The target was phosphoglycolate phosphatase from Burkholderiales.

Target sequence: MSTAPKTREFDLIAFDWDGTLFDVNGMGLFDGVLPMLQDLRKRQQVLTVATGKSRKGLSEALSTLQLQSLFGASRTADETAGKPHPLMLHELMGEFGVPPERTLMVGDTTHDLEMAQRAGCSSVGVSYGAHDPTQFAVWQPRFVAHTVRELHDWLLVNG

Starting binder sequence: SEKEIMRILKIIIEILRARLKRAQERVARGINREENERIIKILKKMLMFAWYRYYEIKWRRERRQQ

Modelled complex:
Amino acid sequence: MSTAPKTREFDLIAFDWDGTLFDVNGMGLFDGVLPMLQDLRKRQQVLTVATGKSRKGLSEALSTLQLQSLFGASRTADETAGKPHPLMLHELMGEFGVPPERTLMVGDTTHDLEMAQRAGCSSVGVSYGAHDPTQFAVWQPRFVAHTVRELHDWLLVNG
Amino acid sequence: SEKEIMRILKIIIEILRARLKRAQERVARGINREENERIIKILKKMLMFAWYRYYEIKWRRERRQQ
Repeated sequence: MSTAPKTREFDLIAFDWDGTLFDVNGMGLFDGVLPMLQDLRKRQQVLTVATGKSRKGLSEALSTLQLQSLFGASRTADETAGKPHPLMLHELMGEFGVPPERTLMVGDTTHDLEMAQRAGCSSVGVSYGAHDPTQFAVWQPRFVAHTVRELHDWLLVNG
Repeated sequence: SEKEIMRILKIIIEILRARLKRAQERVARGINREENERIIKILKKMLMFAWYRYYEIKWRRERRQQ
């Protein structure tokens, strides 16, 4: 299949943290997440976090993993309205001036996908996190990745 | 009507996006940097509210059709 990268579809990518990038059971990033984020950053895409964690919790995780410089911004549930309310995505979009049609939400729960649909954004679900992916279809994600490698490949081709 | 509000918001969004692009280009060229940085902040906030309002209306309309 052609992988011609003539047009990048998304200027801003928002990731959930727990269950999407961070493996709570393994107490670290899922294997392959760091190379994925590094590749996306080279493409001058704005990487952000939209999480149900508190600001304190996210800040500690980013500091512990030394990942602060990979993300241009983040939003947490204690700073804004919680998922599936679209406000945290709209705040990130406003911060960077990126329209909803060029914004992608990546998450492992139906709340992530619902938030994206409400915000007017595209979404990708991951099946390796908290929610059963059979519940994702109603929110019309662009893709459901079953591994980090699948997510990485999809984002490089379609992101 | 909701359709007319959405149409107006879409026009407003297009105007704001064009103004934002111009202000960002002026900052990049060093033209009135401080003033244009203030304009950029205002425009981004206005875009946030306009996008939010537009997509909330769109979402509500789509839910009623389901």

All structures and binding effects here were computed rather than measured, and may be mistaken.

We begin with Arg17Lys, Lys44Arg, Met48Phe and Tyr52Asp in the binder. Arg17 had touched the target's Pro99 and formed a salt bridge with its Glu101. Lys44 had lain along target residues Gly94 to Gly97, Met48 against His90 and Glu91, and Tyr52 against His85, Pro86 and His90. The variant's affinity was estimated to be far lower than that of the starting design. It could not be placed reliably, perhaps because a short carboxylate poorly replaced the tyrosine ring.

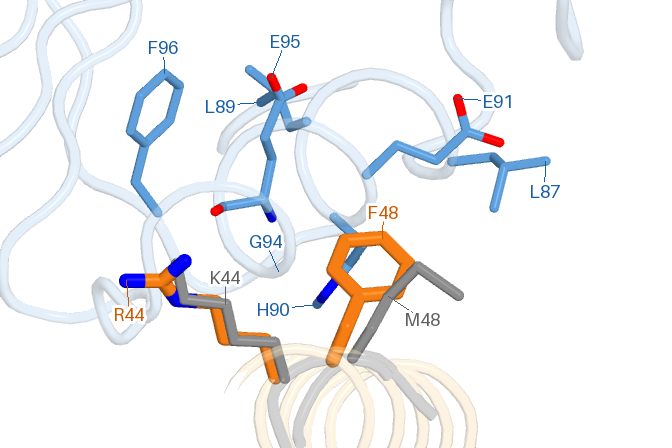
Lys44Arg and Met48Phe on the earlier pose near target His90, Glu91 and Glu95, with old side chains gray, new ones orange and target residues blue. Only one of the repeated predictions is pictured each time, with dashes for its possible hydrogen bonds; the text counts only contacts that most of the models share.

Again from the start came Arg17Ile, Leu20Trp, Lys44Thr and Tyr52His, changing three of those contact residues and Leu20, which had grazed the target's Gly97. The prediction was impaired binding. No dependable arrangement emerged, though isoleucine could not have kept the salt bridge.

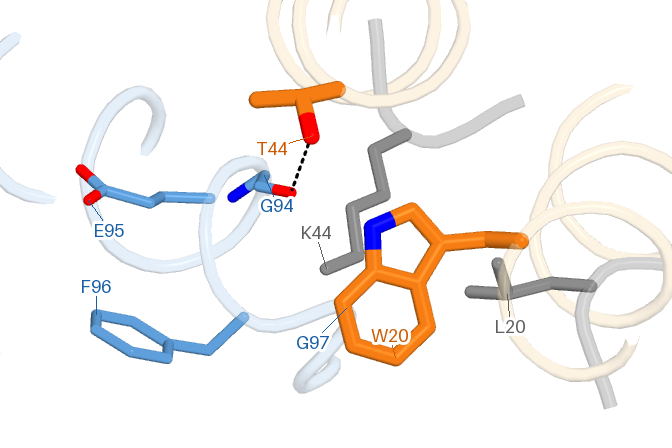
Lys44Thr and Leu20Trp beside target residues Gly94 to Gly97.

The next variant combined Glu14Lys, Lys21Ala, Lys44Arg and Arg53Leu. Only Lys44 had made steady contact, including a hydrogen bond to the backbone of the target's Glu95. After these mutations, the binder was predicted to bind tighter, and it became the best design so far. Arg44 hydrogen-bonded to the target backbone at both Glu95 and Phe96, and Met48 gained contact with the target's Gly94. Arginine's broad guanidinium group can span neighbouring carbonyls, which may have helped, but its effect was not isolated.

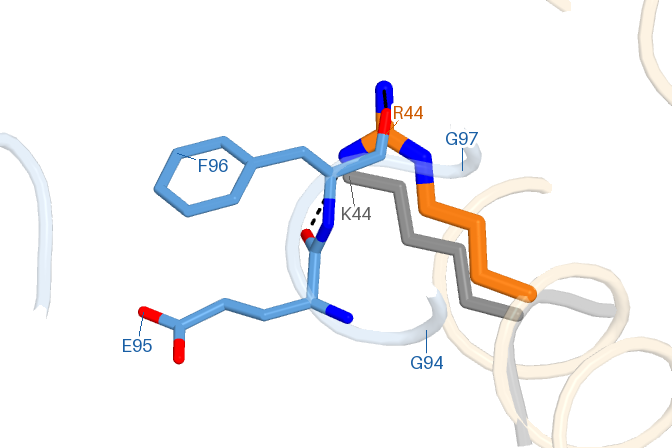
Lys44Arg with target Gly94, Glu95, Phe96 and Gly97.

Onto that design went Arg17Phe, Arg44Phe, Tyr52Glu and Glu56Leu. Glu56 had formed a salt bridge with the target's Arg118, while the others had engaged its Glu101, its backbone and its histidines. These mutations were expected to weaken binding greatly. The binder's position became uncertain, plausibly because nonpolar side chains could supply neither the salt bridges nor the hydrogen bonds.

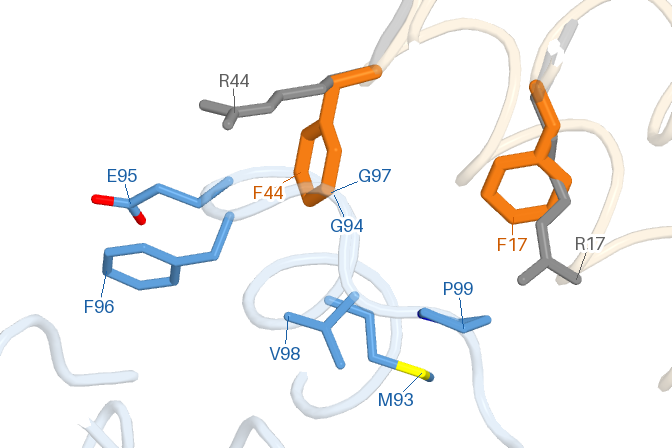
Arg44Phe and Arg17Phe on the earlier pose, along target residues Met93 to Pro99.

Then came Ala21Lys, Arg44Lys, Met48Gln and Phe49Tyr. Arg44 had held the target's backbone and Met48 had touched its His90, Glu91 and Gly94, while the other two had no lasting contact. Affinity was estimated to be close to that of the best design so far, which was retained. Lys44 still rested on the target's Phe96 and Gly97, without the hydrogen bonds, and Gln48 on its His90 and Gly94. Long, flexible replacements apparently preserved enough of the fit.

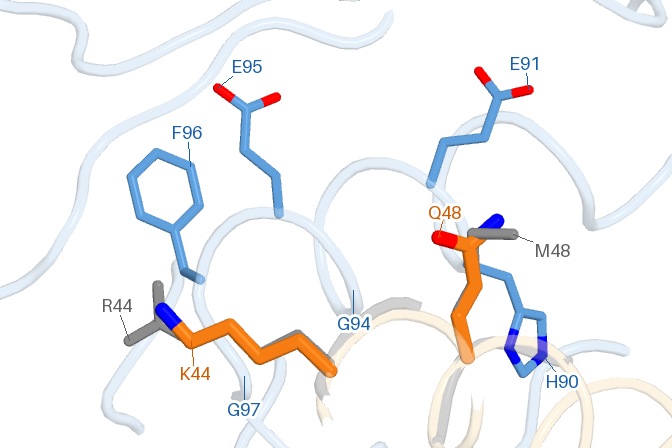
Arg44Lys and Met48Gln near target His90, Gly94, Phe96 and Gly97.

Ala21Lys, Val27Ala, Arg33Lys and Arg38Glu changed residues with no stable hold on the target. The calculation indicated impaired binding. The binder's Arg44 lost its hydrogen bond to the target's Phe96, but the previous variant had tolerated that loss, so the cause remained unclear.

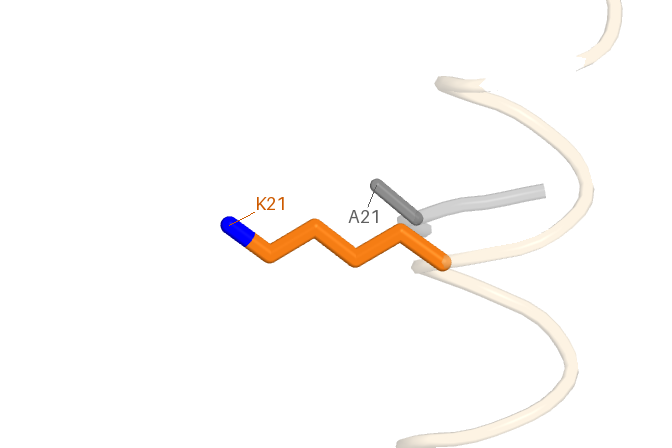
Ala21Lys, with no target residue close enough to draw.

Lys3Leu, Arg19Glu and Arg60Glu likewise replaced residues without regular target partners. Afterwards, the binder was predicted to bind more loosely. The new side chains found no partners either, so the contacts offered no explanation.

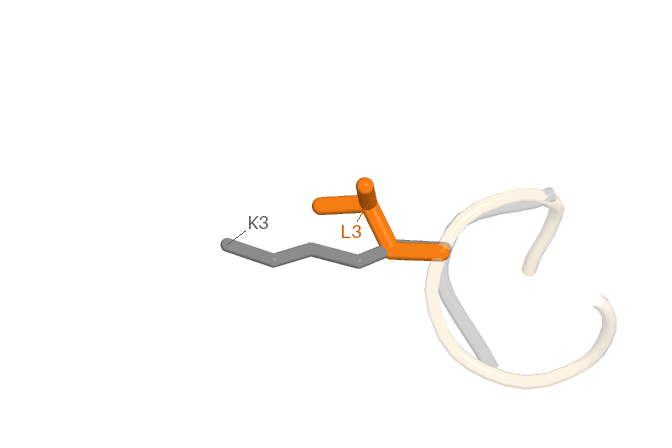
Lys3Leu, with no target residue nearby.

Arg22Glu, Ile39Arg and Ala50Val also fell outside the contact surface. Together they were expected to weaken binding. None gained a steady contact, so any effect was presumably indirect, perhaps through the binder's own helices.

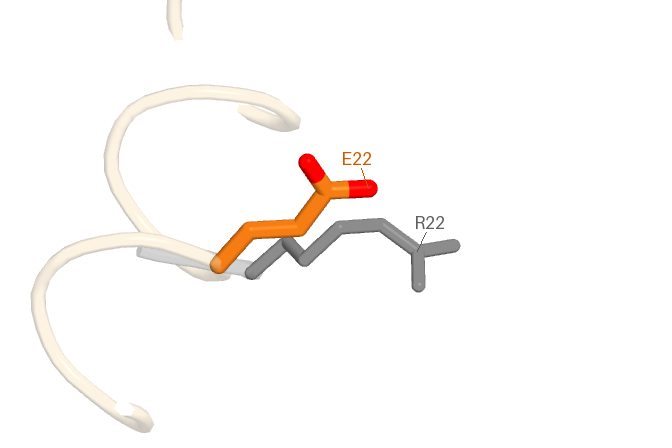
Arg22Glu, with no target residue in view.

Arg22Glu was then joined by Ile5Thr and Arg29Gln, all at first-helix positions lacking steady contact. This variant's estimated affinity was near that of the best design so far, and it was not kept. The new residues stayed off the target, and the result suggested that Arg22Glu alone did not explain the preceding decline.

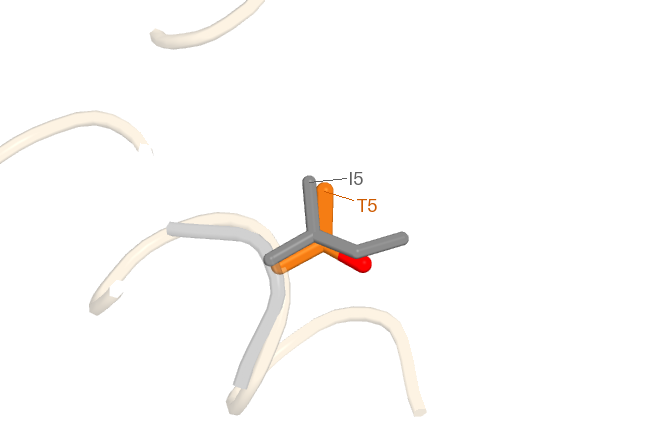
Ile5Thr, with no target residue within drawing range.

Arg17Phe, Leu20Met, Tyr52Lys and Tyr55Trp brought us back to the interface. Tyr55 had nestled against the target's Pro100, Ala119 and Gly120, and the others had met its Glu101, Gly97 and histidines. Modelling gave severely impaired binding, with no trustworthy placement. The lost salt bridge, the missing ring at 52 or the bulkier ring at 55 could each have contributed.

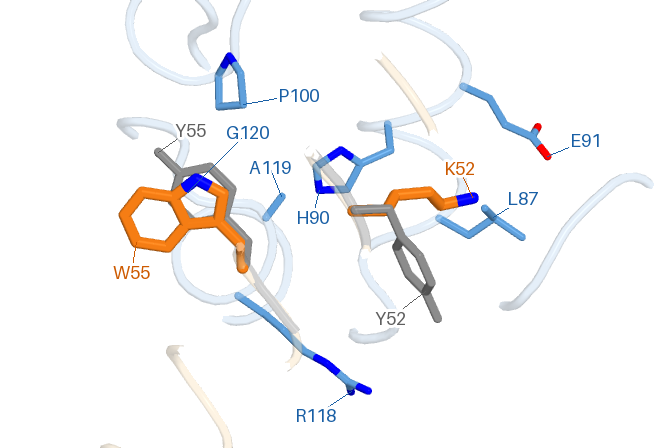
Tyr55Trp and Tyr52Lys on the earlier pose, near target His90, Pro100 and Ala119.

Arg17Ile, Arg44Asn, Met48Phe and Tyr52Asn replaced side chains that had touched the target at points from His85 to Glu101. After these mutations, the binder was predicted to hold more loosely. It also sat differently: Phe48 occupied the target's patch around Met93 and Pro100, formerly covered by the binder's Trp51, while Asn44 hydrogen-bonded to the target's His90 and Arg118, and Asn52 to its Gly94. These fresh contacts apparently did not compensate for the original ones.

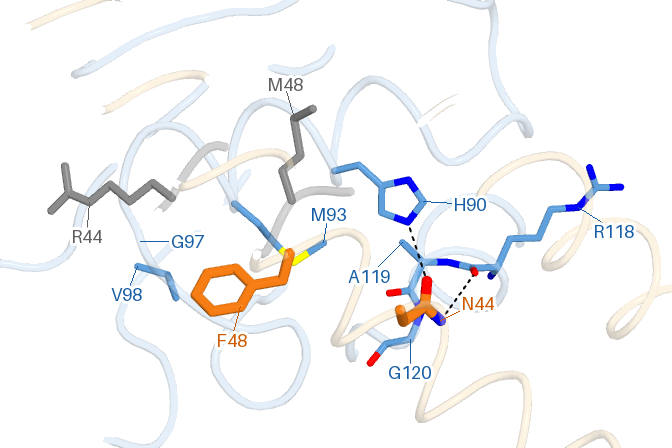
Met48Phe and Arg44Asn among target His90, Met93, Val98 and Arg118.

Next were Ile13Asp, Arg22Glu and Ala50Val, at positions that had made no consistent contact. They were expected to improve binding, and this variant became the best design so far. None of the new residues engaged the target steadily, leaving the gain unexplained. Arg22Glu and Ala50Val had fared poorly alongside Ile39Arg, so the third mutation seemed to matter, although Ile13Asp was never tried alone.

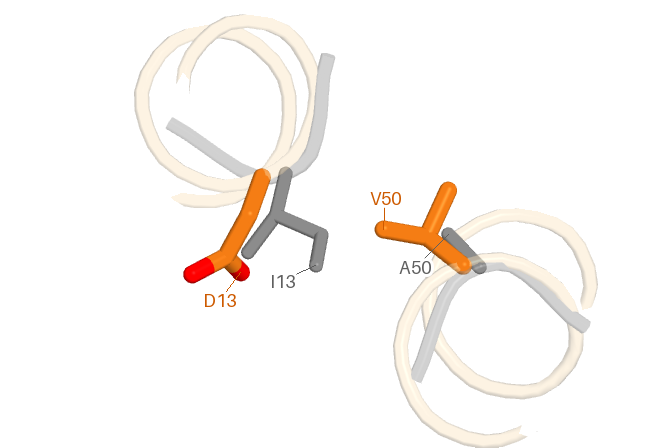
Ile13Asp and Ala50Val, with no target residue near enough to show.

From this new base came Arg44Ile, Tyr52Glu, Glu56Asp and Trp59Met. Arg44 had bonded to the backbone of the target's Glu95, Tyr52 had touched its His85 and His90, and both Glu56 and Trp59 had engaged its Arg118. Affinity was estimated to be far below that of the best design so far. No reliable complex emerged, possibly because two aromatic rings were lost and aspartate had less reach than glutamate.

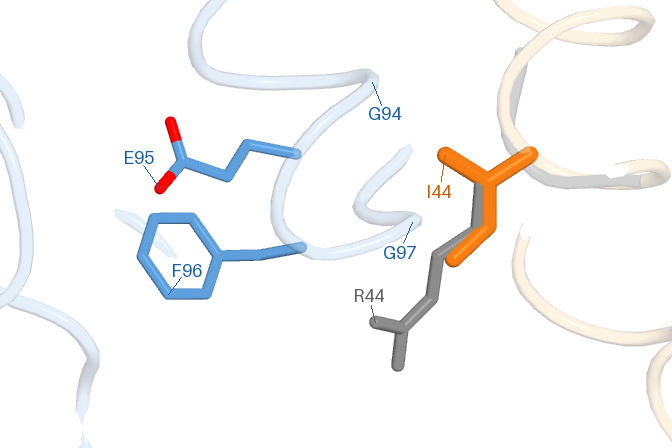
Arg44Ile on the earlier pose, beside target residues Gly94 to Gly97.

Arg7Ala, Arg19Glu and Ile39Arg altered residues outside the interface. The computed result was essentially unaltered binding, and the variant was set aside. No steady contacts appeared. Arg19Glu and Ile39Arg had each belonged to a poorer variant, which showed the risk of blaming one member of a group.

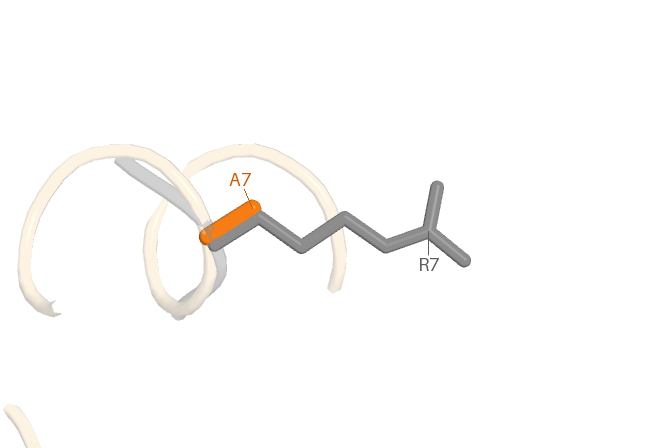
Arg7Ala, with no target residue close by.

Arg17His, Trp51Phe and Glu56Gln changed both salt-bridging residues and the tryptophan that had covered the target's Met93, Val98, Pro99 and Pro100. Afterwards, the binder was predicted to bind much more loosely. It moved to another surface, where Phe51 met the target's Phe22, Met27, Ala61, Thr64 and Leu65, His17 met its Val24, and Gln56 had no steady partner. The large indole and the charge pairs had probably helped to specify the original site.

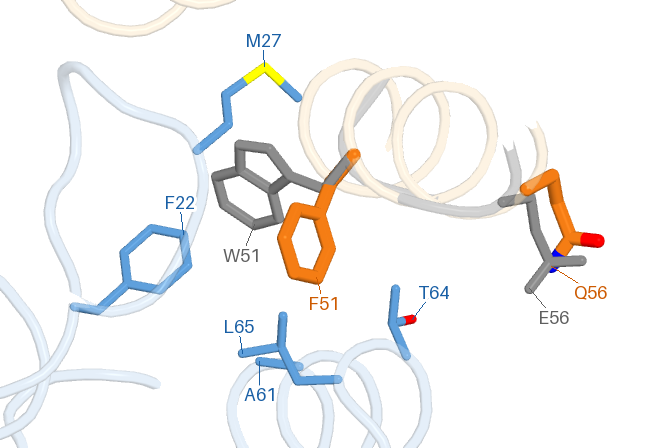
Trp51Phe and Glu56Gln, with the old binder laid onto the new pose near target Phe22, Met27 and Leu65.

Another variant carried Arg17Ile, Leu20Lys, Arg44Asn and Met48Phe, whose predecessors had contacted the target around Glu101, Gly97, Glu95 and His90, respectively. The set was expected to weaken binding. Lys20 hydrogen-bonded to the backbone of the target's Gly97, and Phe48 lay against its Leu87, His90 and Glu91. However, Ile17 lost contact and Asn44 touched only Gly97, and those losses probably outweighed the gains.

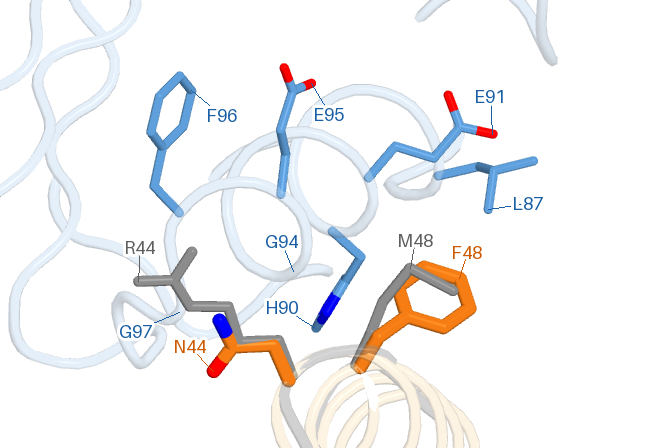
Met48Phe and Arg44Asn near target Leu87, His90, Glu91 and Gly97.

Met48Leu, Tyr55Asn, Glu56Asp and Trp59His ran along the second helix, where the old residues had touched target partners including His90, Pro100 and Arg118. The estimated affinity fell far short of that of the best design so far. The binder had no well-defined position, perhaps because the smaller side chains at 55 and 59 covered too little surface.

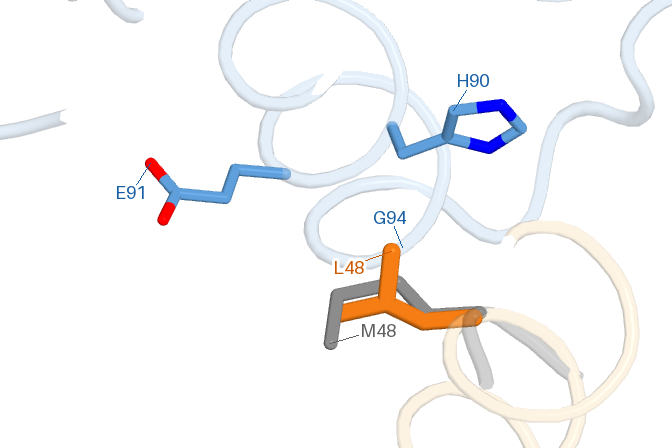
Met48Leu on the earlier pose, with target His90, Glu91 and Gly94.

Lys3Leu, Ile5Thr and Arg60Glu changed residues near the binder's ends, none in steady contact. The prediction was about the same binding, and the mutations were not carried forward. The replacements also stayed clear of the target, which may explain the tolerance.

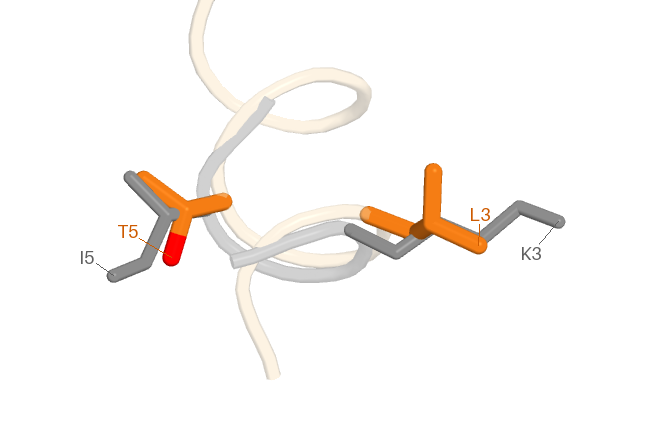
Lys3Leu and Ile5Thr, with no target residue in range.

The best design overall therefore carried Glu14Lys, Lys21Ala, Lys44Arg and Arg53Leu, followed by Ile13Asp, Arg22Glu and Ala50Val. It was predicted to bind far better than the start, with a confidently modelled interface.

Final sequence: SEKEIMRILKIIDKILRARLAEAQERVARGINREENERIIKILRKMLMFVWYLYYEIKWRRERRQQ

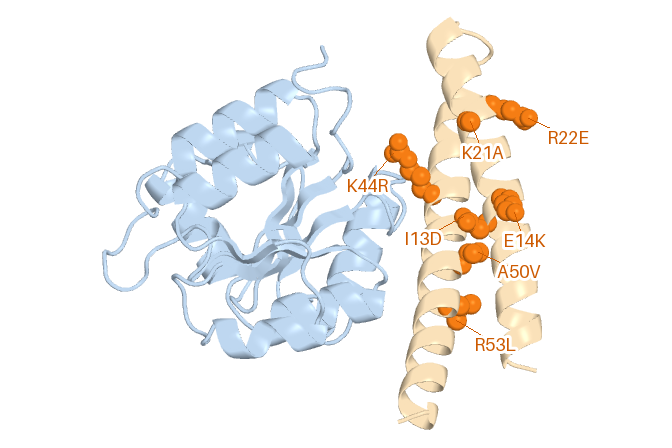
The whole final complex, with the target pale blue, the binder pale orange and side chains that differ from the start as orange spheres.

So what did this target want from a binder? The predictions favored a row of large aromatic side chains on the second helix: Trp51 on the target's hydrophobic patch of Met93, Val98, Pro99 and Pro100, Tyr52 against its His85 and His90, Tyr55 over its Pro100, Ala119 and Gly120, and Trp59 along its Arg118. They also favored complementary charges, with binder Arg17 facing target Glu101 and binder Glu56 facing target Arg118. Binder position 44 suited a long, positive side chain, with arginine reaching the target's backbone, and position 48 a flexible one such as methionine. Lysine and glutamine, respectively, were tolerated there together.

The predictions disfavored every variant that replaced Arg17, Glu56 or one of those aromatic residues, although such mutations always came in groups. Changes outside the interface went either way for reasons the contacts did not reveal, so the safest course was to keep the aromatic face and both salt bridges, and to judge other mutations in combination.